# Substitutions in a minibinder against 3-hydroxybutyryl-CoA dehydrogenase

Target, 3-hydroxybutyryl-CoA dehydrogenase from Actinomycetes: MRTLVTDEAAAARTEEFASTVLGKQVVRCSDRSGFVVNALLVPYLLSAIRMVEAGFATVEDVDKAVVAGLSHPMGPLRLSDLVGLDTLKLIADKMFEEFKEPHYGPPPLLLRMVEAGQLGKKSGRGFYTY

Starting binder: SFEELLEELEAAGSSGSPKNMAWTAETFALLLEVGDPNDPEDVRLVRRFQRRQHRKLRRNASNFSPESLRRIEDLVDDIVDDFLRRNQ

Structure prediction before any mutation:
């Protein structure tokens, strides 16, 4: 373990530096904090869906790995089902319009599930059965 | 319903640990895309969730550094403010 003083002082200086140097950028981010969070969270959810679609891992394996690896109370496929797959698609479409980046595009599996009425927990079935 | 989603989120992040409180705040931003800032009931539910998170943070303050507590409070408040601005 690094010395306690070094860890605390380094963290404090990093936060002070970020606040001072990035002050204007931080102000703009705070004006759009919910948007910034979603701009990161949505691609994370879509990436998990793409892993399942590609056969890289099962739904359960992805969620277990994230719960164990990141200590989240819920994995990304479970969270997608909670939010609703139709809602996730809508948000992803909005993000794609804003950023024009391919990673915001809904993957084919998401589109097929929405078309099939497998919308997540609210519909009784999504990536999981409820 | 939007109310049921907020209740599910609160249940999933029920622990007062810093990791769960941070996860809950970040996921709250996602669920606010379901809410309608022009619907007074949704605004009431969002502000109620915000108040509950503040109370949980204060109840569990000993689990946090002062800086971590402030960051989570600020995040929740910024997320709510952003949601309400979409209305105006």
């Amino acid at each position: 373990m690094r010395t306690l003083v070094t860890d605390e002082a380094a963290a404090a200086r990093t936060e002070e530096f970020a606040s001072t140097v990035l002050g204007k950028q931080v102000v703009r981010c705070s004006d759009r904090s919910g948007f910034v969070v979603n701009a990161l969270l949505v691609p994370y959810l879509l990436s998990a869906i793409r892993m399942v679609e590609a056969g890289f891992a099962t739904v359960e394996d992805v969620d277990k790995a994230v719960v164990a690896g990141l200590s989240h109370p819920m994995g990304p496929l479970r969270l997608s089902d909670l939010v609703g797959l139709d809602t996730l698609k809508l948000i992803a479409d909005k993000m794609f319009e804003e950023f024009k980046e391919p990673h915001y595009g809904p993957p084919p599996l998401l589109l097929r599930m929405v078309e099939a009425g497998q919308l997540g927990k609210k519909s009784g079935r999504g990536f999981y059965t409820y | 319903s939007f109310e049921e989603l907020l209740e599910e989120l609160e249940a999933a992040g029920s622990s007062g640990s810093p990791k769960n409180m941070a996860w809950t705040a970040e996921t709250f931003a996602l669920l606010l895309e379901v809410g309608d800032p022009n619907d007074p009931e949704d605004v009431r539910l969002v502000r109620r969730f915000q108040r509950r998170q503040h109370r949980k943070l204060r109840r569990n303050a000993s689990n946090f550094s002062p800086e971590s507590l402030r960051r989570i409070e600020d995040l929740v408040d910024d997320i709510v403010d952003d949601f309400l601005r979409r209305n105006q």

Every structure and binding outcome here is computed rather than measured.

## E33K/D78N

Binder E33 rests against target I91, while binder D78 touches target S30 and hydrogen-bonds to S33. Gain, loss or no change from E33K/D78N?

A large predicted loss, so the starting binder remains the working design. The variant cannot be placed reliably on the target. Removing two negative charges and adding a positive one may be responsible, but neither substitution is isolated.

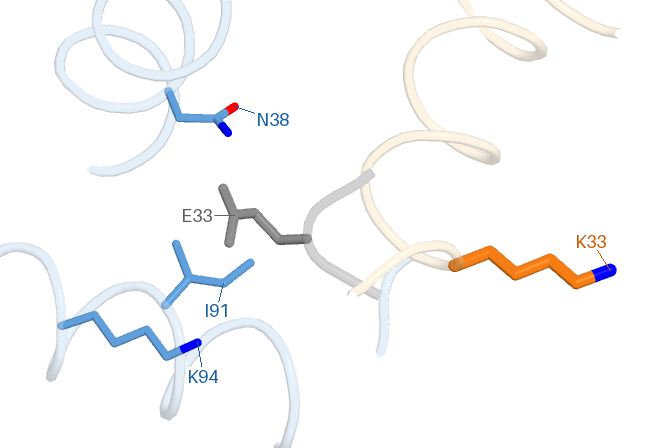
E33K laid onto the earlier pose, with the old side chain gray, the new one orange and target N38, I91 and K94 blue. In every panel, a dashed line is a polar contact in that particular model; only those that persist from model to model count as bonds in the text.

## E26A/V34K

Binder E26 lies against target V37, and binder V34 grazes target V83 and T87. If we introduce E26A/V34K, should we expect improvement?

No, expect a decline. A26 only brushes target V37 and L41. K34 hydrogen-bonds to target T87 but sits near the positive K122, so repulsion, lost packing or both may outweigh that bond.

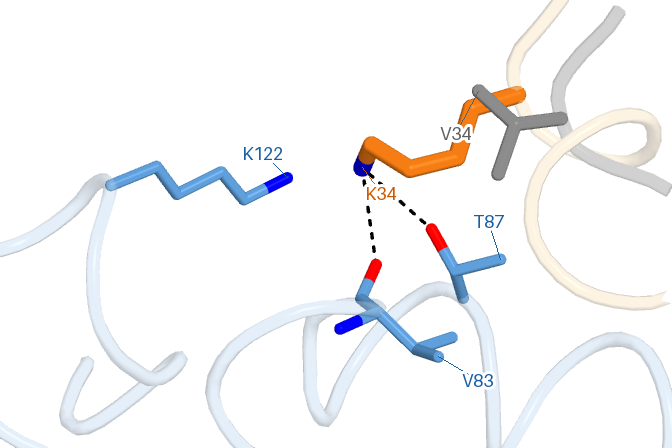
V34K beside target V83, T87 and K122.

## E26M

How does E26M, replacing the glutamate against target V37, change affinity?

It probably leaves it unchanged, and is not kept. Methionine also rests on V37, suggesting that packing matters more here than charge.

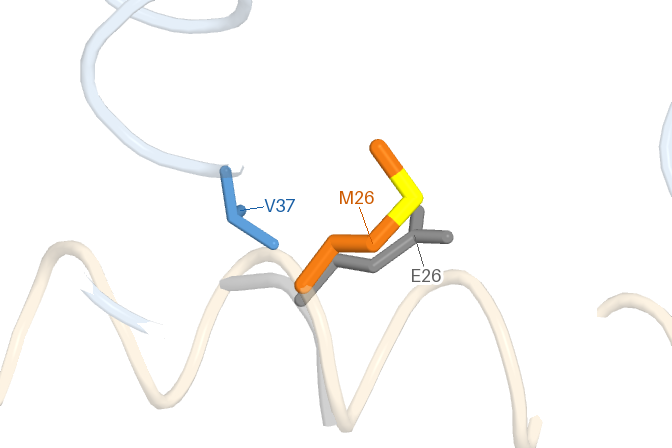
E26M beside target V37.

## E8P/I79V

Binder E8 touches target L82 and forms a salt bridge with K121, while binder I79 skims target G34. Is E8P/I79V neutral for binding?

No, it is predicted to be detrimental. P8 keeps the L82 contact without the salt bridge, and V79 still skims G34. Proline, lacking a backbone NH, may also unsettle the binder's first helix.

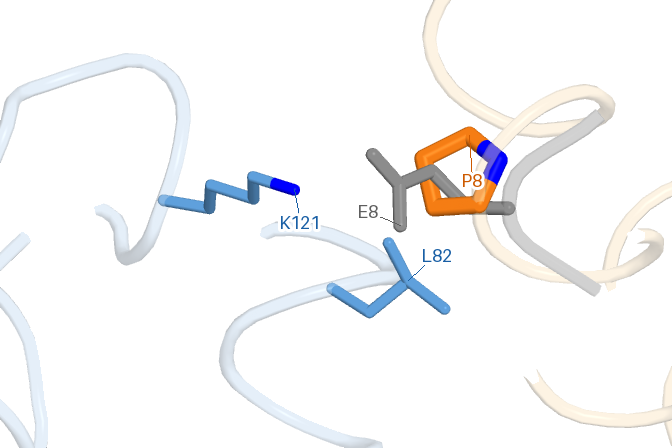
E8P with target L82 and K121.

## V34T/D78T

Binder V34 lightly touches target V83 and T87, and binder D78 meets target S30 and S33. Gain, loss or no change from V34T/D78T?

A large computed loss, with no dependable bound arrangement. Threonine is a modest helix former, and placing it in two helices may be costly, but there are no contacts to confirm this.

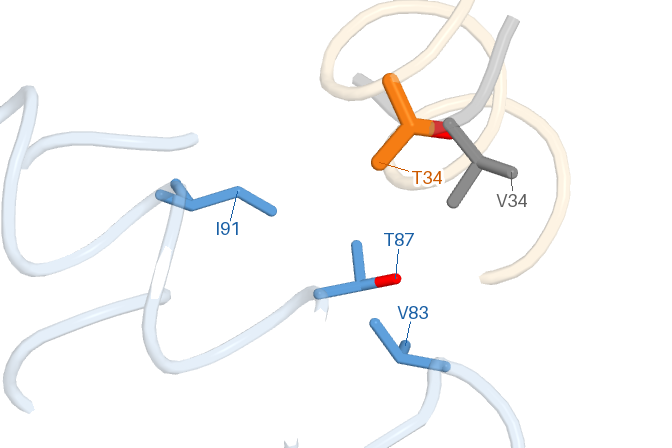
V34T laid onto the earlier pose, near target V83, T87 and I91.

## E8I/T27W

Binder E8 pairs with target K121 beside L82, and binder T27 sits against target L79. Should we expect E8I/T27W to improve the binder?

No, expect a steep decline. No convincing complex emerges. Isoleucine cannot form the salt bridge, and tryptophan may be too bulky for threonine's place; either could contribute.

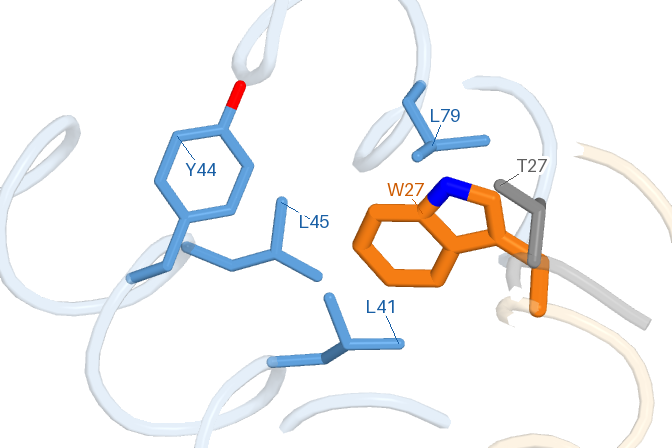
T27W among target L41, Y44, L45 and L79.

## E8Q

E8Q removes the binder charge facing target K121, next to L82. How does it change affinity?

Probably very little, and the working design keeps E8. Glutamine touches both target residues and hydrogen-bonds to K121, which seems an adequate replacement for the salt bridge.

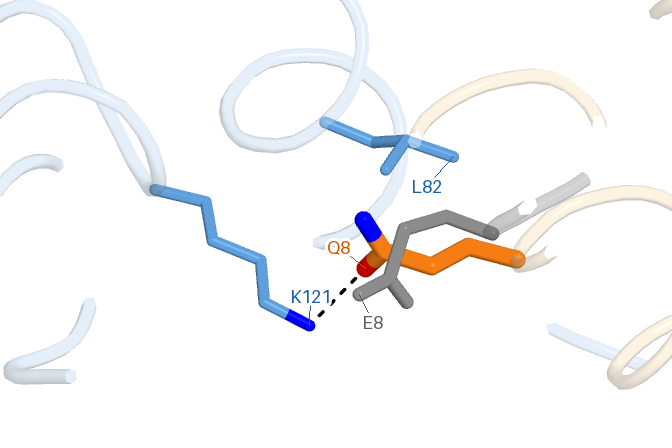
E8Q with target L82 and K121.

## E8R/E33P

Binder E8 contacts target L82 and K121, and binder E33 contacts target I91. Is E8R/E33P a neutral change?

No, it is modelled as highly detrimental. The packing at both positions survives, but R8 brings positive charge close to K121, and binder K19 loses target S71. Repulsion and a proline in the second helix are both plausible causes.

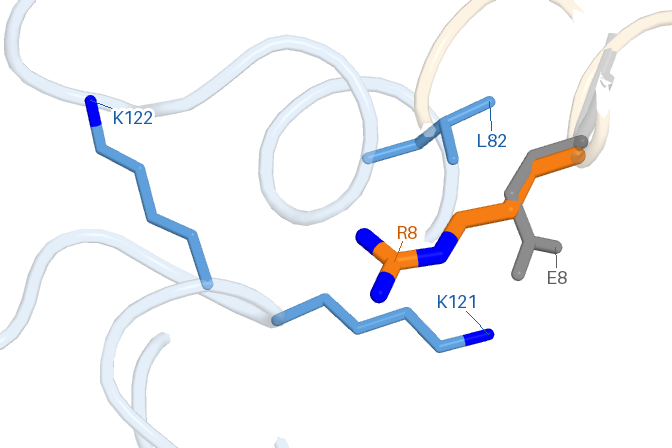
E8R near target L82, K121 and K122.

## L31A

Binder L31 leans on target V83. Gain, loss or no change from L31A?

A predicted gain, and this becomes the working design. A31 has no consistent target contact, but binder L9 now reaches target L82. Trimming the leucine may let the neighboring helix settle against the target, repaying the lost hydrophobic contact.

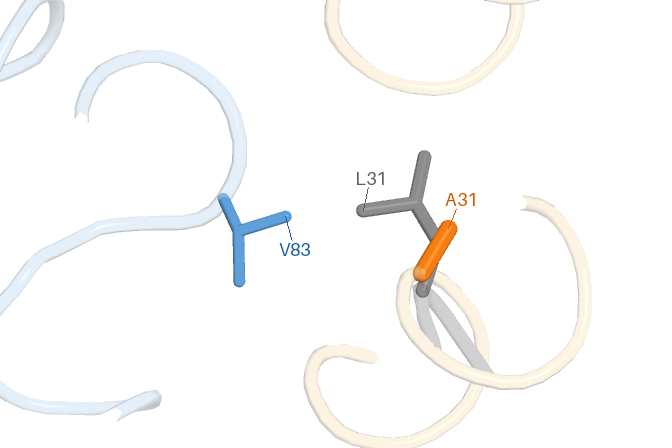
L31A beside target V83.

## E8I/D82N

In the working design, E8 touches target L82 and forms a salt bridge with K121. Binder D82 lies against target R32 and hydrogen-bonds to the backbone of S33 and G34. Should we expect improvement from E8I/D82N?

No, expect a sharp decline. I8 retains only the packing, while N82 loses the backbone bonds and merely grazes target D31, G34 and F35. Losing polar anchors at both sites probably explains the drop.

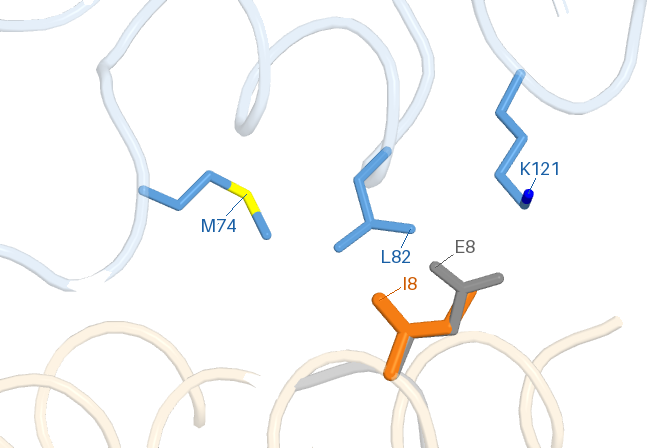
E8I with target M74, L82 and K121, the old binder laid onto the new pose.

## L9Y/D82R

Binder L9 touches target L82, and binder D82 holds the target backbone at S33 and G34. How does L9Y/D82R change affinity?

It probably lowers it greatly. Y9 touches target L79 and L82, R82 rests on target G34 and F35, and binder W23 and T27 add contacts. However, position 82 loses its backbone bonds, binder R85 its bond to target D31, and binder D78 its contact with target S33. Extra packing apparently cannot compensate.

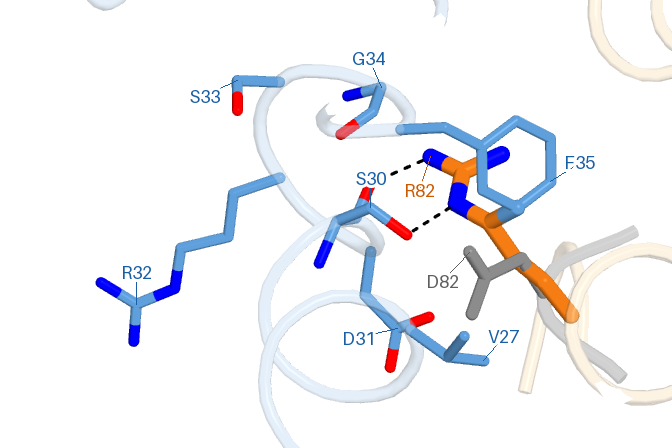
D82R beside target residues including D31, R32, S33, G34 and F35.

## T27N

Binder T27 rests on target L79. Is T27N neutral as far as binding goes?

No, it is predicted to be detrimental. N27 only brushes target L41 and L79, and binder L9 loses target L82, although binder A29 gains target G34. A polar amide probably suits these leucines less well than threonine with its methyl group.

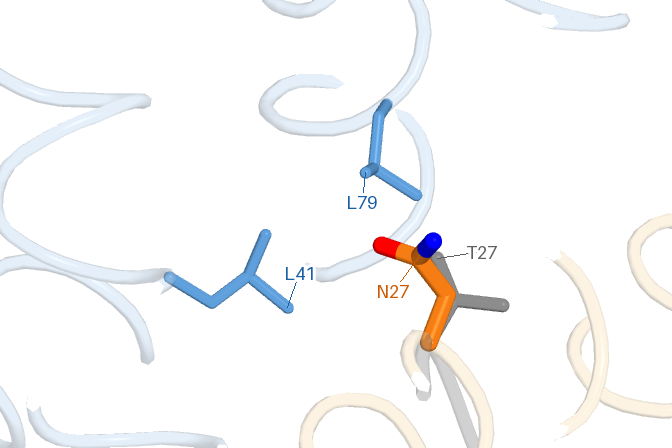
T27N with target L41 and L79.

## T27F

Gain, loss or no change from T27F, which replaces the same threonine against target L79?

A modelled loss. F27 reaches target L41, Y44 and L79, but binder L9, E26 and L30 lose their respective contacts with target L82, V37 and L79. The ring seems to make room for itself at its neighbors' expense.

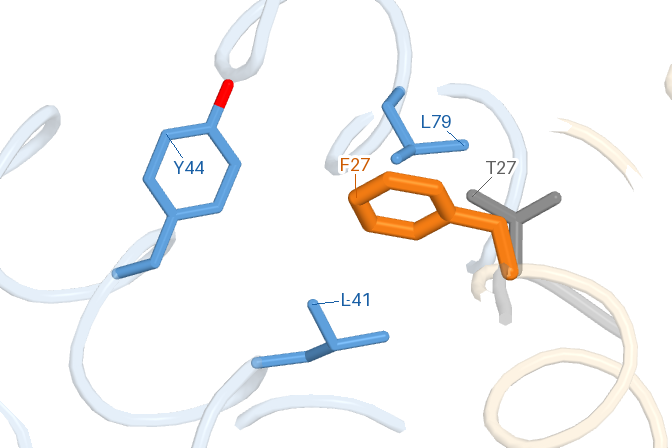
T27F among target L41, Y44 and L79.

## N20T/D82E

Binder N20 skims target S71 and P73, while binder D82 touches target R32 and bonds to the S33 and G34 backbone. If we introduce N20T/D82E, should the binder improve?

Yes, improvement is expected, and both substitutions join the working design. E82 lies against target R32 and G34 and hydrogen-bonds to the backbone of S33, G34 and F35; T20 just grazes P73. Binder E33 loses a hydrogen bond to target N38, and binder D78 loses target S33. The longer acid may reach the backbone NH groups better, though a contribution from N20T cannot be excluded.

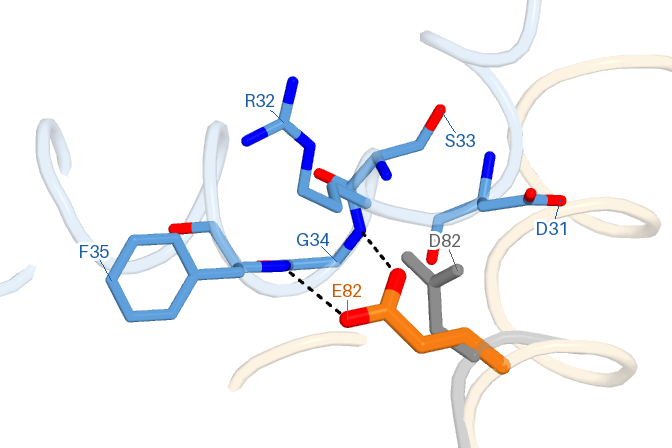
D82E beside target D31, R32, S33, G34 and F35.

## A29S

Binder A29 touches target V37 and makes a backbone hydrogen bond to N38. How does A29S change affinity?

It probably leaves it unchanged, so A29 stays. Serine keeps those contacts and adds hydrogen bonds to target N38 and the G34 backbone, while binder E33 regains its N38 bond. The new bonds may only repay the cost of taking polar groups out of water.

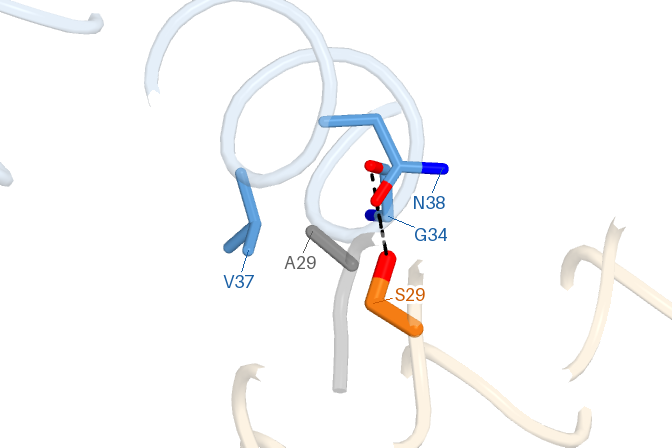
A29S with target G34, V37 and N38.

## V34A

Binder V34 makes only glancing contact with target V83 and T87. Is V34A neutral?

Yes, it is predicted to be neutral, and is not carried forward. Alanine grazes the same residues, and binder L5 gains target V83. The valine apparently contributes little.

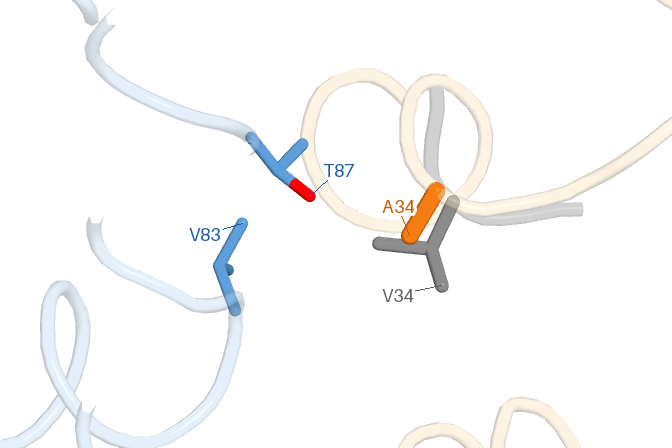
V34A near target V83 and T87.

## S15E

Binder S15 sits in a loop with no lasting target contact. Gain, loss or no change from S15E?

No change is expected, and S15 stays. Glutamate finds no steady partner either, so its charge presumably faces solvent.

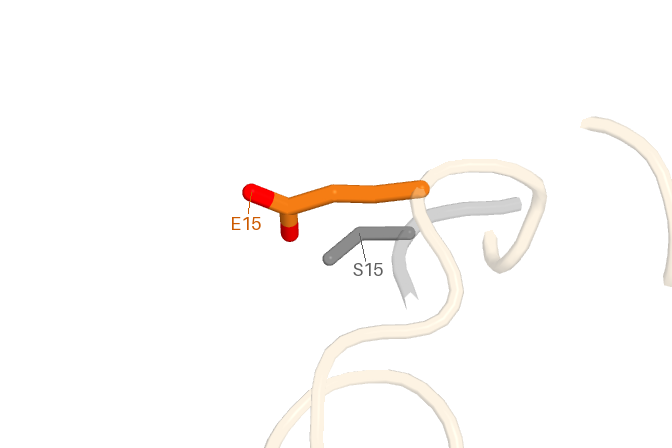
S15E, with no target residue close enough to draw.

## D78N

Binder D78 now touches only target S30. Should we expect D78N alone to improve the binder?

No, expect no meaningful change; D78 stays. Asparagine keeps the S30 contact, so the charge seems dispensable. This points toward E33K as the trouble in E33K/D78N, although the working design has since changed and no longer has the bond from D78 to target S33.

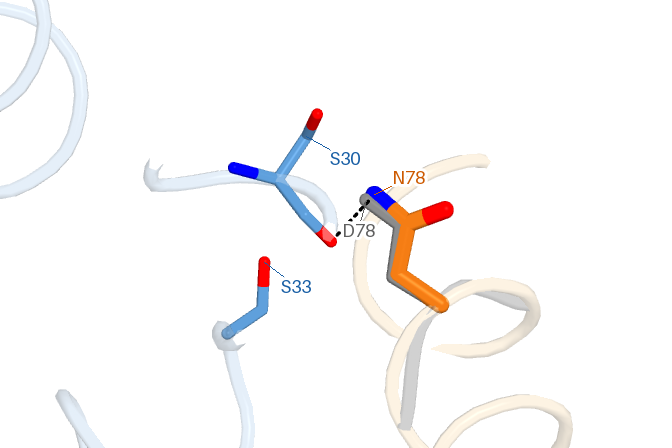
D78N with target S30 and S33, the old binder laid onto the new pose.

## The final design

The best design carries N20T/L31A/D82E and is predicted to bind far better than the start.

Final sequence: SFEELLEELEAAGSSGSPKTMAWTAETFALALEVGDPNDPEDVRLVRRFQRRQHRKLRRNASNFSPESLRRIEDLVDDIVDEFLRRNQ

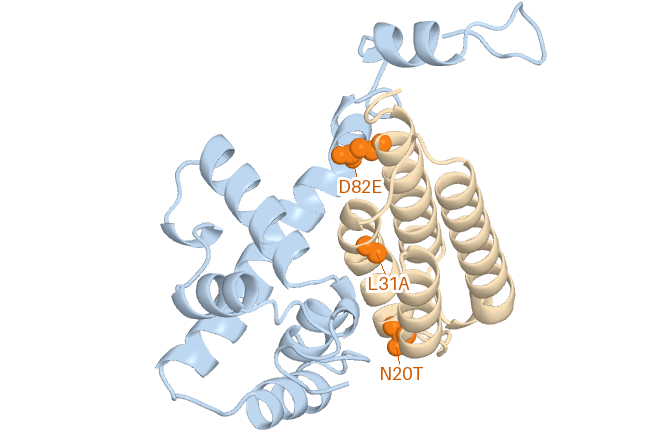
The final complex, with the target pale blue, the binder pale orange and the changed side chains as orange spheres.

## What does this target want from a binder?

The predictions favor a helix laid across a largely hydrophobic surface. Binder W23 covers target H72, P73 and M74, binder T27 meets target L79, and binder L30 meets target L41, L79 and V83. Threonine fares better at 27 than an amide or an aromatic ring, and alanine better than leucine at 31. Against target V37, glutamate or methionine serves at 26, and alanine or serine at 29.

Around that core, they favor polar anchors: an acid at binder 82 for the target's S33 to F35 backbone (best as glutamate, tested alongside T20), and glutamate or glutamine at binder 8 for target K121. The final model also pairs binder E33 with target K94 and binder R85 with the target D31 backbone.

Designs with helix prolines, positive charges near target lysines or no acid at 82 are all disfavored, though that evidence comes from paired substitutions. Added contacts alone do not ensure a predicted gain, especially when they displace existing ones.